Scientist: The surface this nanobody covers is made of helices and neighbouring loops on a YbaB/EbfC family nucleoid-associated protein from the Cyanobacteriota/Melainabacteria group.

The target sequence is MTNFSNENPLPRMHQLLLKIRRELDAIKVEGVSGDGAVRIVLSGGTRFESVKIDPSLVSEANKEQLEQLLLEATQDAVKQVLLEVKLKTDALRQEFGFQ

The starting binder, numbered sequentially rather than by an antibody scheme, is QVQLQESGGGLVQPGGSLRLSCAASGSVFSINLMGWYRQAPGKQRELVAAILDDGATNYADSVKGRFTISRDNAKNTVYLQMNSLKPEDTAVYYCTAFDFIIFTSYWGQGTQVTVSS

Computed backbone of the complex, before any changes:
Amino acid sequence: MTNFSNENPLPRMHQLLLKIRRELDAIKVEGVSGDGAVRIVLSGGTRFESVKIDPSLVSEANKEQLEQLLLEATQDAVKQVLLEVKLKTDALRQEFGFQ
Amino acid sequence: QVQLQESGGGLVQPGGSLRLSCAASGSVFSINLMGWYRQAPGKQRELVAAILDDGATNYADSVKGRFTISRDNAKNTVYLQMNSLKPEDTAVYYCTAFDFIIFTSYWGQGTQVTVSS
């Protein structure tokens, strides 16, 4: 493992990648399904923080529907994080002039 | 965890060639960026070359035209072909990889390249 300090700092490209990591850590996204009936907050790209379910869905009769809506909201949250990652890494690609 | 395994370093005369290889193994999820850095005694680590998963490359000015980076995405392996080697290329060469999904960097142990008559 490489030892980095003020006397042997990380290379510039890796410093920028770590900065992007910190920016992503500060982002919250909300995955949504069922026209807002299910909402899931994903924070920092990897941490699910909350799930909100419309009370009208909470019954035995709605079990399968609720399971599907939870899956959809989760997938929507992950999709939004992946778009944020792409935006920030595309900007880095342009800054360093990858050809 | 991902481990980077480097090979191909050694001693070579000025004007010679070496080919470095670095394979990523372990819990590989997505390796979007692979590259090579080098560090000579008493100097800071510097970028030599980097390559993205779509083949786009970036080279340090000091190695353009002499070094070629390439990768095999199926093997998660990056290569550095070093031609027309000079004494100033003498350094420890470190492989690096970045995973843009979990946003984690990995570094190899380094391989010594020595260019000396």

How does it sit?

Colleague: Its CDR3 lies against the helices around target Leu17 and Thr89, CDR2 surrounds target Phe98, and the framework meets the target's N-terminal region. All these structures and every effect on binding are computational predictions, not measurements.

Scientist: Take p.Leu52Ile with p.Phe98Tyr. Binder Leu52 rests on target Arg93 and Phe98, while the binder's own Phe98 touches target His14 and Leu17. Does predicted binding rise?

Colleague: No, it falls, and no reliable pose emerges. Earlier branching at 52 or an added hydroxyl at 98 could disturb the fit, but their effects can't be separated.

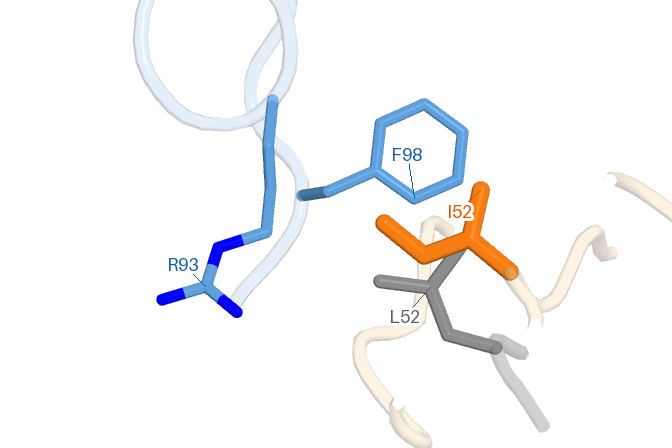
The p.Leu52Ile change beside target Arg93 and Phe98, with the old side chain gray, the new one orange and target residues blue. Dashes in these pictures mark polar contacts in a single prediction; a bond that most other predictions lack is treated as absent in the text.

Scientist: Binder Phe100, in CDR3, lies against target Leu17 and Thr89. Is p.Phe100Gly expected to keep, gain or lose binding?

Colleague: It is likely to lose binding, and its placement becomes uncertain. Glycine removes the ring and frees the backbone, probably costing both packing and loop shape.

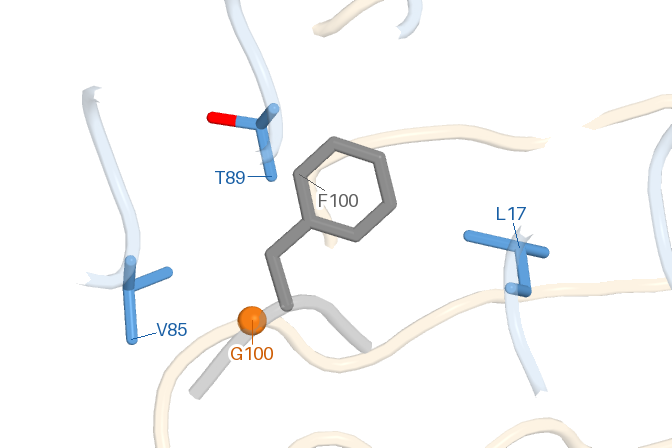
The p.Phe100Gly change near target Leu17, Val85 and Thr89.

Scientist: Binder Ala50 touches target Phe98, and binder Phe103 sits among target Leu17, Ile20, Arg21, Leu24 and Thr89. Would p.Ala50Leu with p.Phe103Tyr make predicted binding better or worse?

Colleague: Worse. The binder shifts, and although Leu50 adds target Met13, Tyr103 leaves target Ile20 and Thr89. Binder Arg45 loses its packing, and binder Thr96 its hydrogen bond to target His14. Either larger side chain might displace the binder.

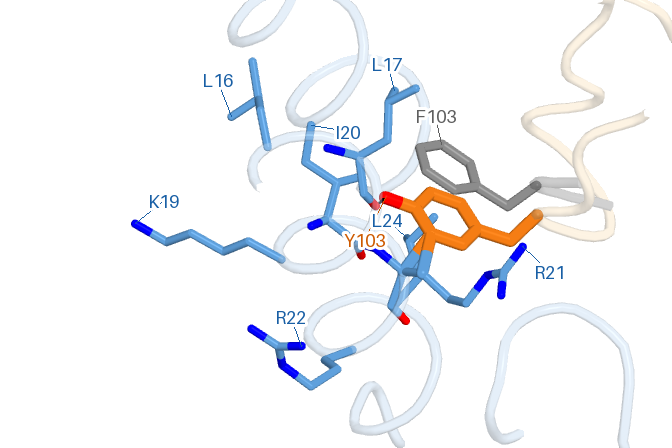
The p.Phe103Tyr change among target Leu17, Ile20, Arg21 and Leu24.

Scientist: Pair p.Phe103Tyr, in that same pocket, with p.Ile51Leu, where the old CDR2 residue only grazes target Phe98. Would you expect the hold to loosen?

Colleague: Yes, it is predicted to loosen, with no dependable pose. A hydroxyl may suit that largely hydrophobic pocket poorly, though neither variant isolates the tyrosine.

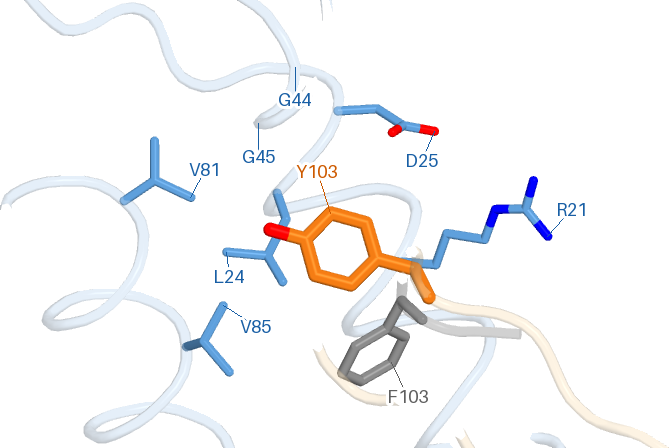
The p.Phe103Tyr change with target Arg21, Leu24, Val81 and Val85.

Scientist: Binder Thr57 makes a backbone-to-backbone hydrogen bond with target Gln99, and binder Phe100 covers target Leu17 and Thr89. Does p.Thr57Val with p.Phe100Leu outperform the running best?

Colleague: No, it is predicted to underperform, and its position is unresolved. Valine can still offer that backbone bond but favors different surroundings, while leucine lacks the flat ring. Either could matter.

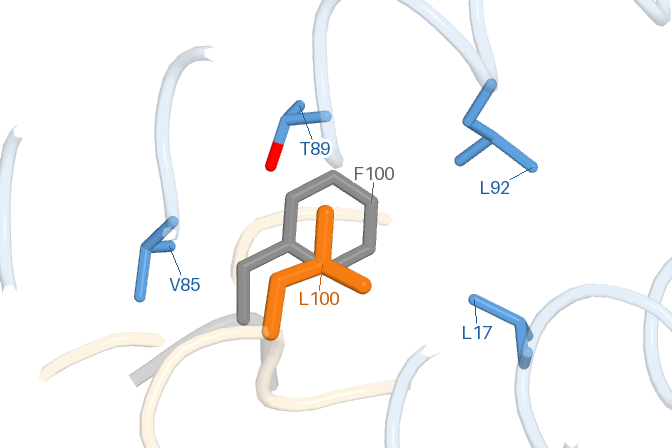
The p.Phe100Leu change near target Leu17, Val85, Thr89 and Leu92.

Scientist: Now p.Ala56Ile, where the alanine touches target Phe98, comes with p.Phe100His at the ring over target Leu17 and Thr89. Does computed binding rise?

Colleague: No, it falls steeply, without a trustworthy pose. Isoleucine may crowd the target's ring, and histidine may be too polar to replace phenylalanine.

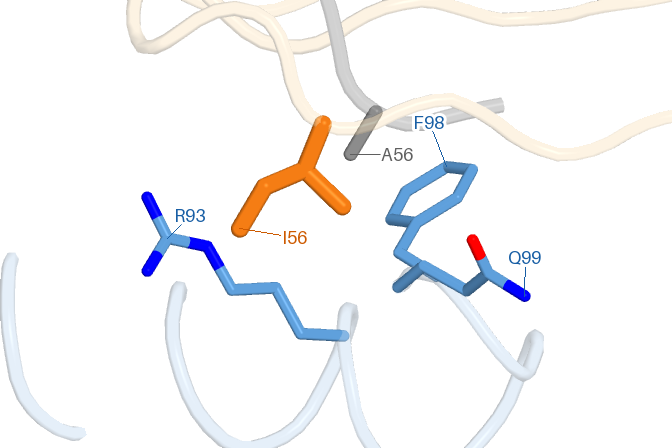
The p.Ala56Ile change beside target Arg93, Phe98 and Gln99.

Scientist: Binder Ala56 and Asn58 both touch target Phe98, and Asn58 hydrogen-bonds to the backbone of target Phe96. What is expected of p.Ala56Leu with p.Asn58Leu?

Colleague: A loss of binding, with no settled placement. Leucine's side chain cannot make that hydrogen bond, and extra bulk at 56 may contribute.

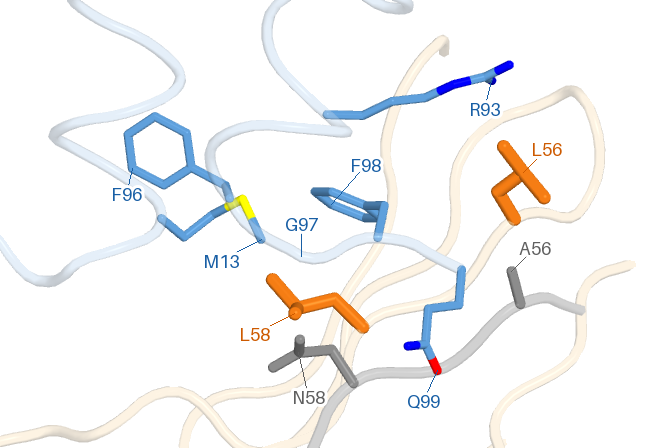
The p.Ala56Leu and p.Asn58Leu changes around target Phe96, Gly97 and Phe98.

Scientist: Would p.Asn58Ser alone, replacing that partner of target Phe96 and Phe98, be better or worse?

Colleague: Better, by prediction, and it becomes the running best. Serine keeps both the hydrogen bond and the packing, although binder Arg45 leaves target Pro11. The contacts don't explain the gain, but a smaller polar group may fit more easily against the loop.

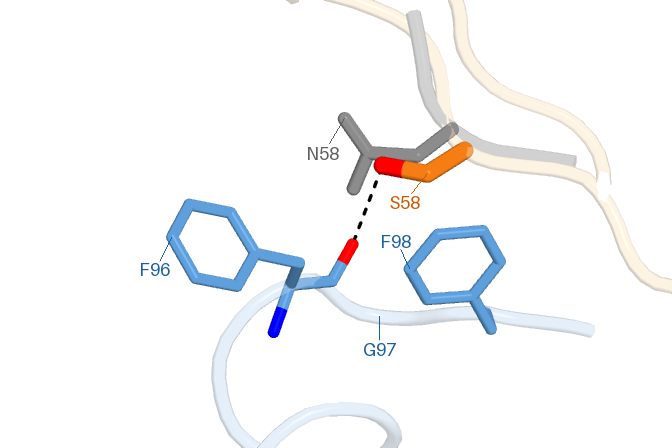
The p.Asn58Ser change beside target Phe96, Gly97 and Phe98.

Scientist: With Ser58 carried forward, would p.Ile51Trp loosen the hold? The isoleucine hardly reaches target Phe98.

Colleague: Yes, the modelled hold loosens. Tryptophan makes no more of that contact. Binder Leu47 gains target Phe96, but binder Leu33 loses target Phe98, suggesting that the bulk rearranges its neighbours.

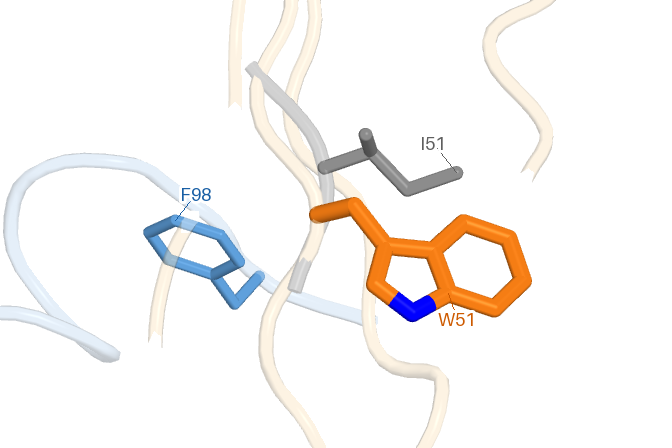
The p.Ile51Trp change near target Phe98.

Scientist: Consider p.Ile51Leu, at the edge of target Phe98, with p.Phe100Ser, replacing the ring on target Leu17 and Thr89. Does this variant beat the running best?

Colleague: No, it is predicted to do far worse. Leu51 stays peripheral, and Ser100 finds no lasting contact. Binder Leu47 gains target Phe96, but binder Leu33 loses target Phe98 and binder Phe103 loses target Leu17. The missing ring may have supported its CDR3 neighbour, though the change at 51 could share the blame.

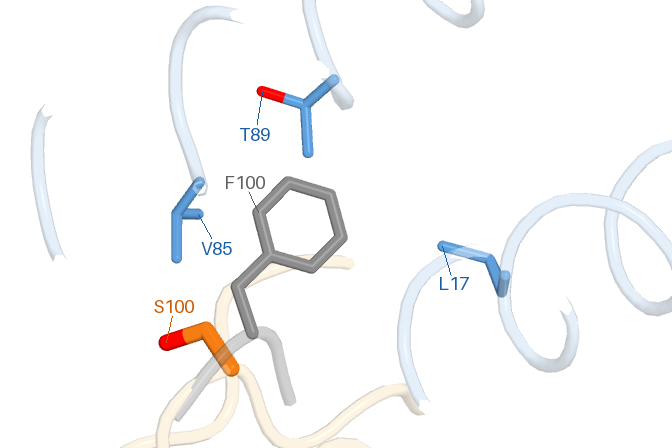
The p.Phe100Ser change near target Leu17, Val85 and Thr89.

Scientist: Binder Gly55, in CDR2, just brushes target Gln99. Does predicted binding rise after p.Gly55Tyr?

Colleague: No, it falls. The binder moves, Tyr55 hydrogen-bonds to target Asp90, and binder Phe29 reaches target Val78. Binder Asp53 forms a salt bridge with target Lys86 but also approaches the like charge of target Asp90. Binder Tyr37 loses its packing on target Pro11 and His14, and binder Leu52 leaves target Arg93. The new contacts apparently don't repay those losses.

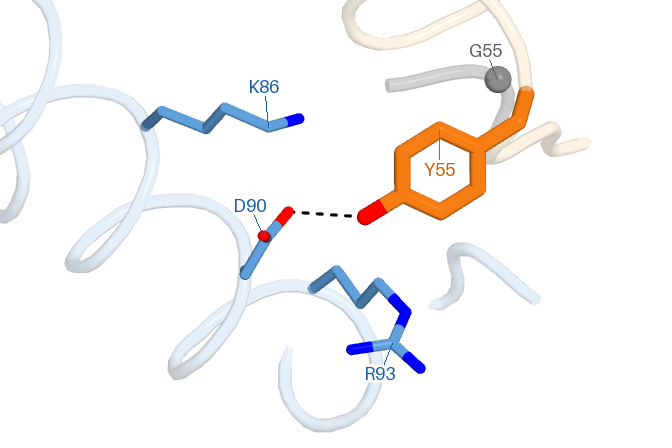
The p.Gly55Tyr change near target Lys86, Asp90 and Arg93, with the old binder overlaid on the new pose.

Scientist: Binder Ser105, in CDR3, has only a glancing contact with target His14. Should p.Ser105Tyr keep, gain or lose binding?

Colleague: It is likely to lose binding. The tyrosine reaches target Leu17, and binder Phe100 gains target Val85. However, target His14 loses its packing with binder Tyr37 and Thr96, and its hydrogen bond to the latter. The ring probably disrupts the cluster around that histidine.

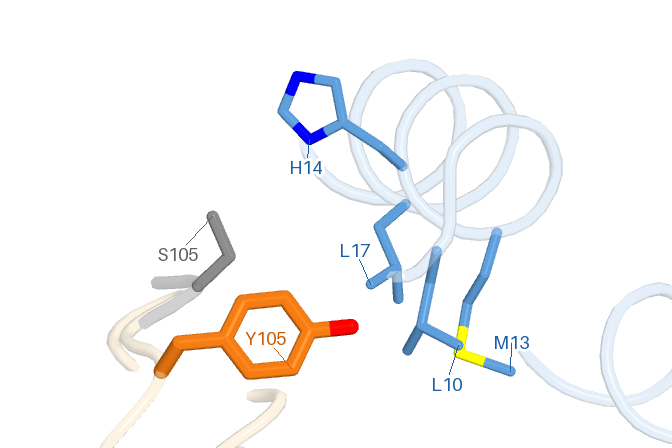
The p.Ser105Tyr change near target Met13, His14 and Leu17.

Scientist: Would p.Thr57Gln with p.Phe100Tyr be better or worse? The old residues supply the backbone bond to target Gln99 and packing on target Leu17 and Thr89.

Colleague: Worse, as modelled. Gln57 preserves the bond, but Tyr100 only skims target Leu17 and leaves target Thr89, while binder Leu33 loses target Phe98. An aromatic ring alone may not suffice at 100, though the glutamine's part is unknown.

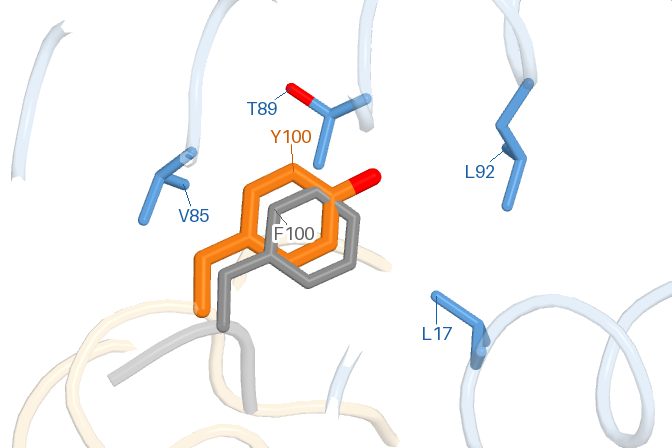
The p.Phe100Tyr change near target Leu17, Val85, Thr89 and Leu92.

Scientist: Would you expect p.Leu52Gln with p.Phe100Val to loosen the hold? The leucine lies on target Arg93 and Phe98, the phenylalanine on target Leu17 and Thr89.

Colleague: Yes, the predicted hold is much looser, and no convincing pose remains. One hydrophobic contact turns polar and another shrinks, which plausibly weakens both loops at once.

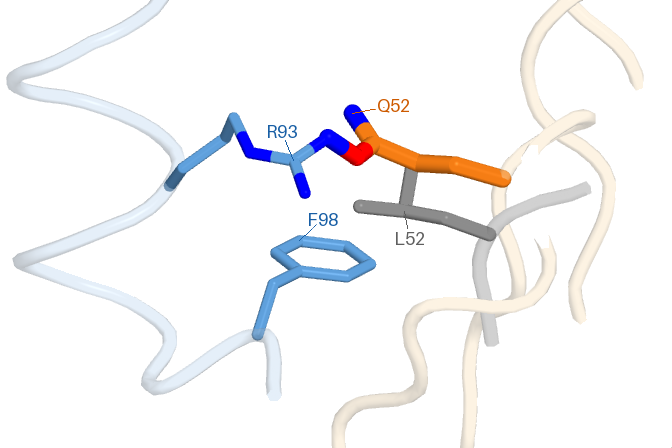
The p.Leu52Gln change beside target Arg93 and Phe98.

Scientist: Binder Ser58 hydrogen-bonds to the backbone of target Phe96 and touches target Phe98. Does p.Ser58Arg outperform the running best?

Colleague: No, it is predicted to fall far short, and cannot be placed reliably. A long, charged side chain probably doesn't fit so close to the target's backbone.

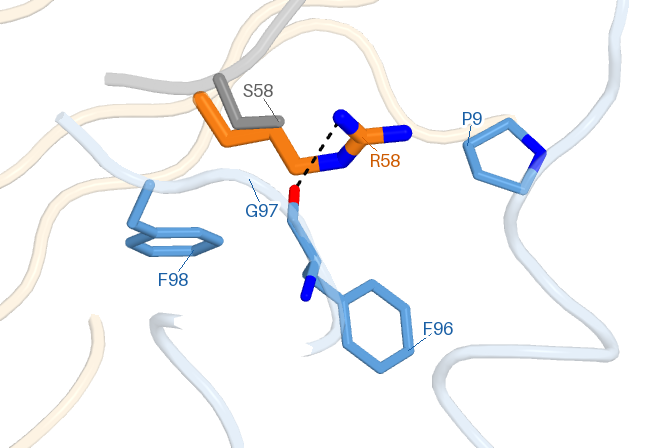
The p.Ser58Arg change near target Pro9, Phe96, Gly97 and Phe98.

Scientist: In the running best, binder Phe98 rests on target Leu17, and binder Thr104 scarcely meets target Arg21. Does predicted binding rise after p.Phe98Thr with p.Thr104Arg?

Colleague: Yes, it rises sharply, making this the running best. Thr98 still touches target Leu17, which gains binder Leu33 and loses binder Phe100. Arg104 sits near target Arg21, normally an unfavorable pairing, and a backbone hydrogen bond between binder Phe103 and that target arginine disappears. These contacts don't account for so large a gain. A smaller residue at 98 may allow repacking, but neither change can be credited alone.

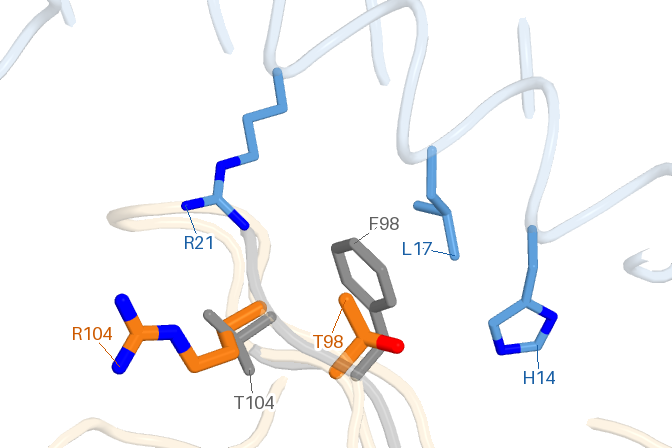
The p.Phe98Thr and p.Thr104Arg changes beside target His14, Leu17 and Arg21.

Scientist: Keeping both, what is expected of p.Ser58Gly, at the serine that bonds to target Phe96 and touches target Phe98?

Colleague: A large loss of binding. The hydrogen bond goes, the binder shifts, and glycine only grazes target Leu10 and Phe98. New contacts join binder Leu33, Leu47 and Asp53 to target Met13, Leu10 and Arg93, respectively. But binder Leu33 leaves target Phe98, binder Tyr37 leaves target Pro11, and binder Gln39 loses a hydrogen bond to target Asn8. Smallness alone seems insufficient, and the hydroxyl probably anchors the pose.

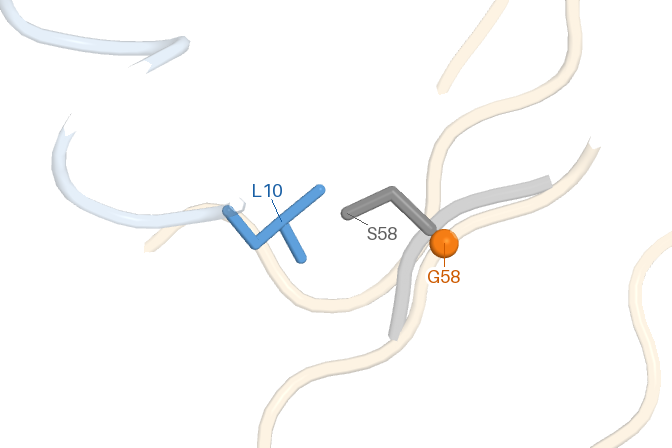
The p.Ser58Gly change near target Leu10, with the old binder overlaid on the new pose.

Scientist: Which design comes out best overall?

Colleague: The one carrying p.Asn58Ser, p.Phe98Thr and p.Thr104Arg. It is predicted to bind far better than the starting design, with a confidently modelled interface.

Its sequence is QVQLQESGGGLVQPGGSLRLSCAASGSVFSINLMGWYRQAPGKQRELVAAILDDGATSYADSVKGRFTISRDNAKNTVYLQMNSLKPEDTAVYYCTATDFIIFRSYWGQGTQVTVSS

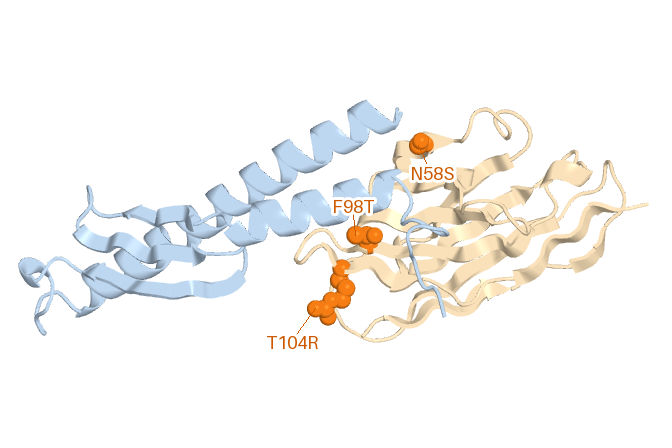
The final complex, with the target pale blue, the binder pale orange and side chains that differ from the start as orange spheres.

Scientist: So what does this target want from a binder?

Colleague: Against its helices, the predictions favor phenylalanine at binder positions 100 and 103. Binder Phe103 contacts target Leu17, Ile20, Arg21, Leu24, Val85 and Thr89, and binder Phe100 also covers target Thr89. Every variant replacing either fares worse, although only p.Phe100Gly comes alone. Binder Thr98 and Arg104 are favored as a pair.

Around target Phe98, they favor the compact nonpolar lining of binder Leu33, Ala50, Leu52 and Ala56, with a small hydrogen-bonding side chain, serine, at 58. Binder Asp54 adds a salt bridge to target Arg93, and binder Thr57 a backbone bond to target Gln99. Target His14 is held by binder Tyr37, Thr96 and Trp107, with hydrogen bonds from the first two.

They disfavor arginine or glycine at binder position 58, and large rings at 51, 55 or 105, where new contacts come at the expense of established ones.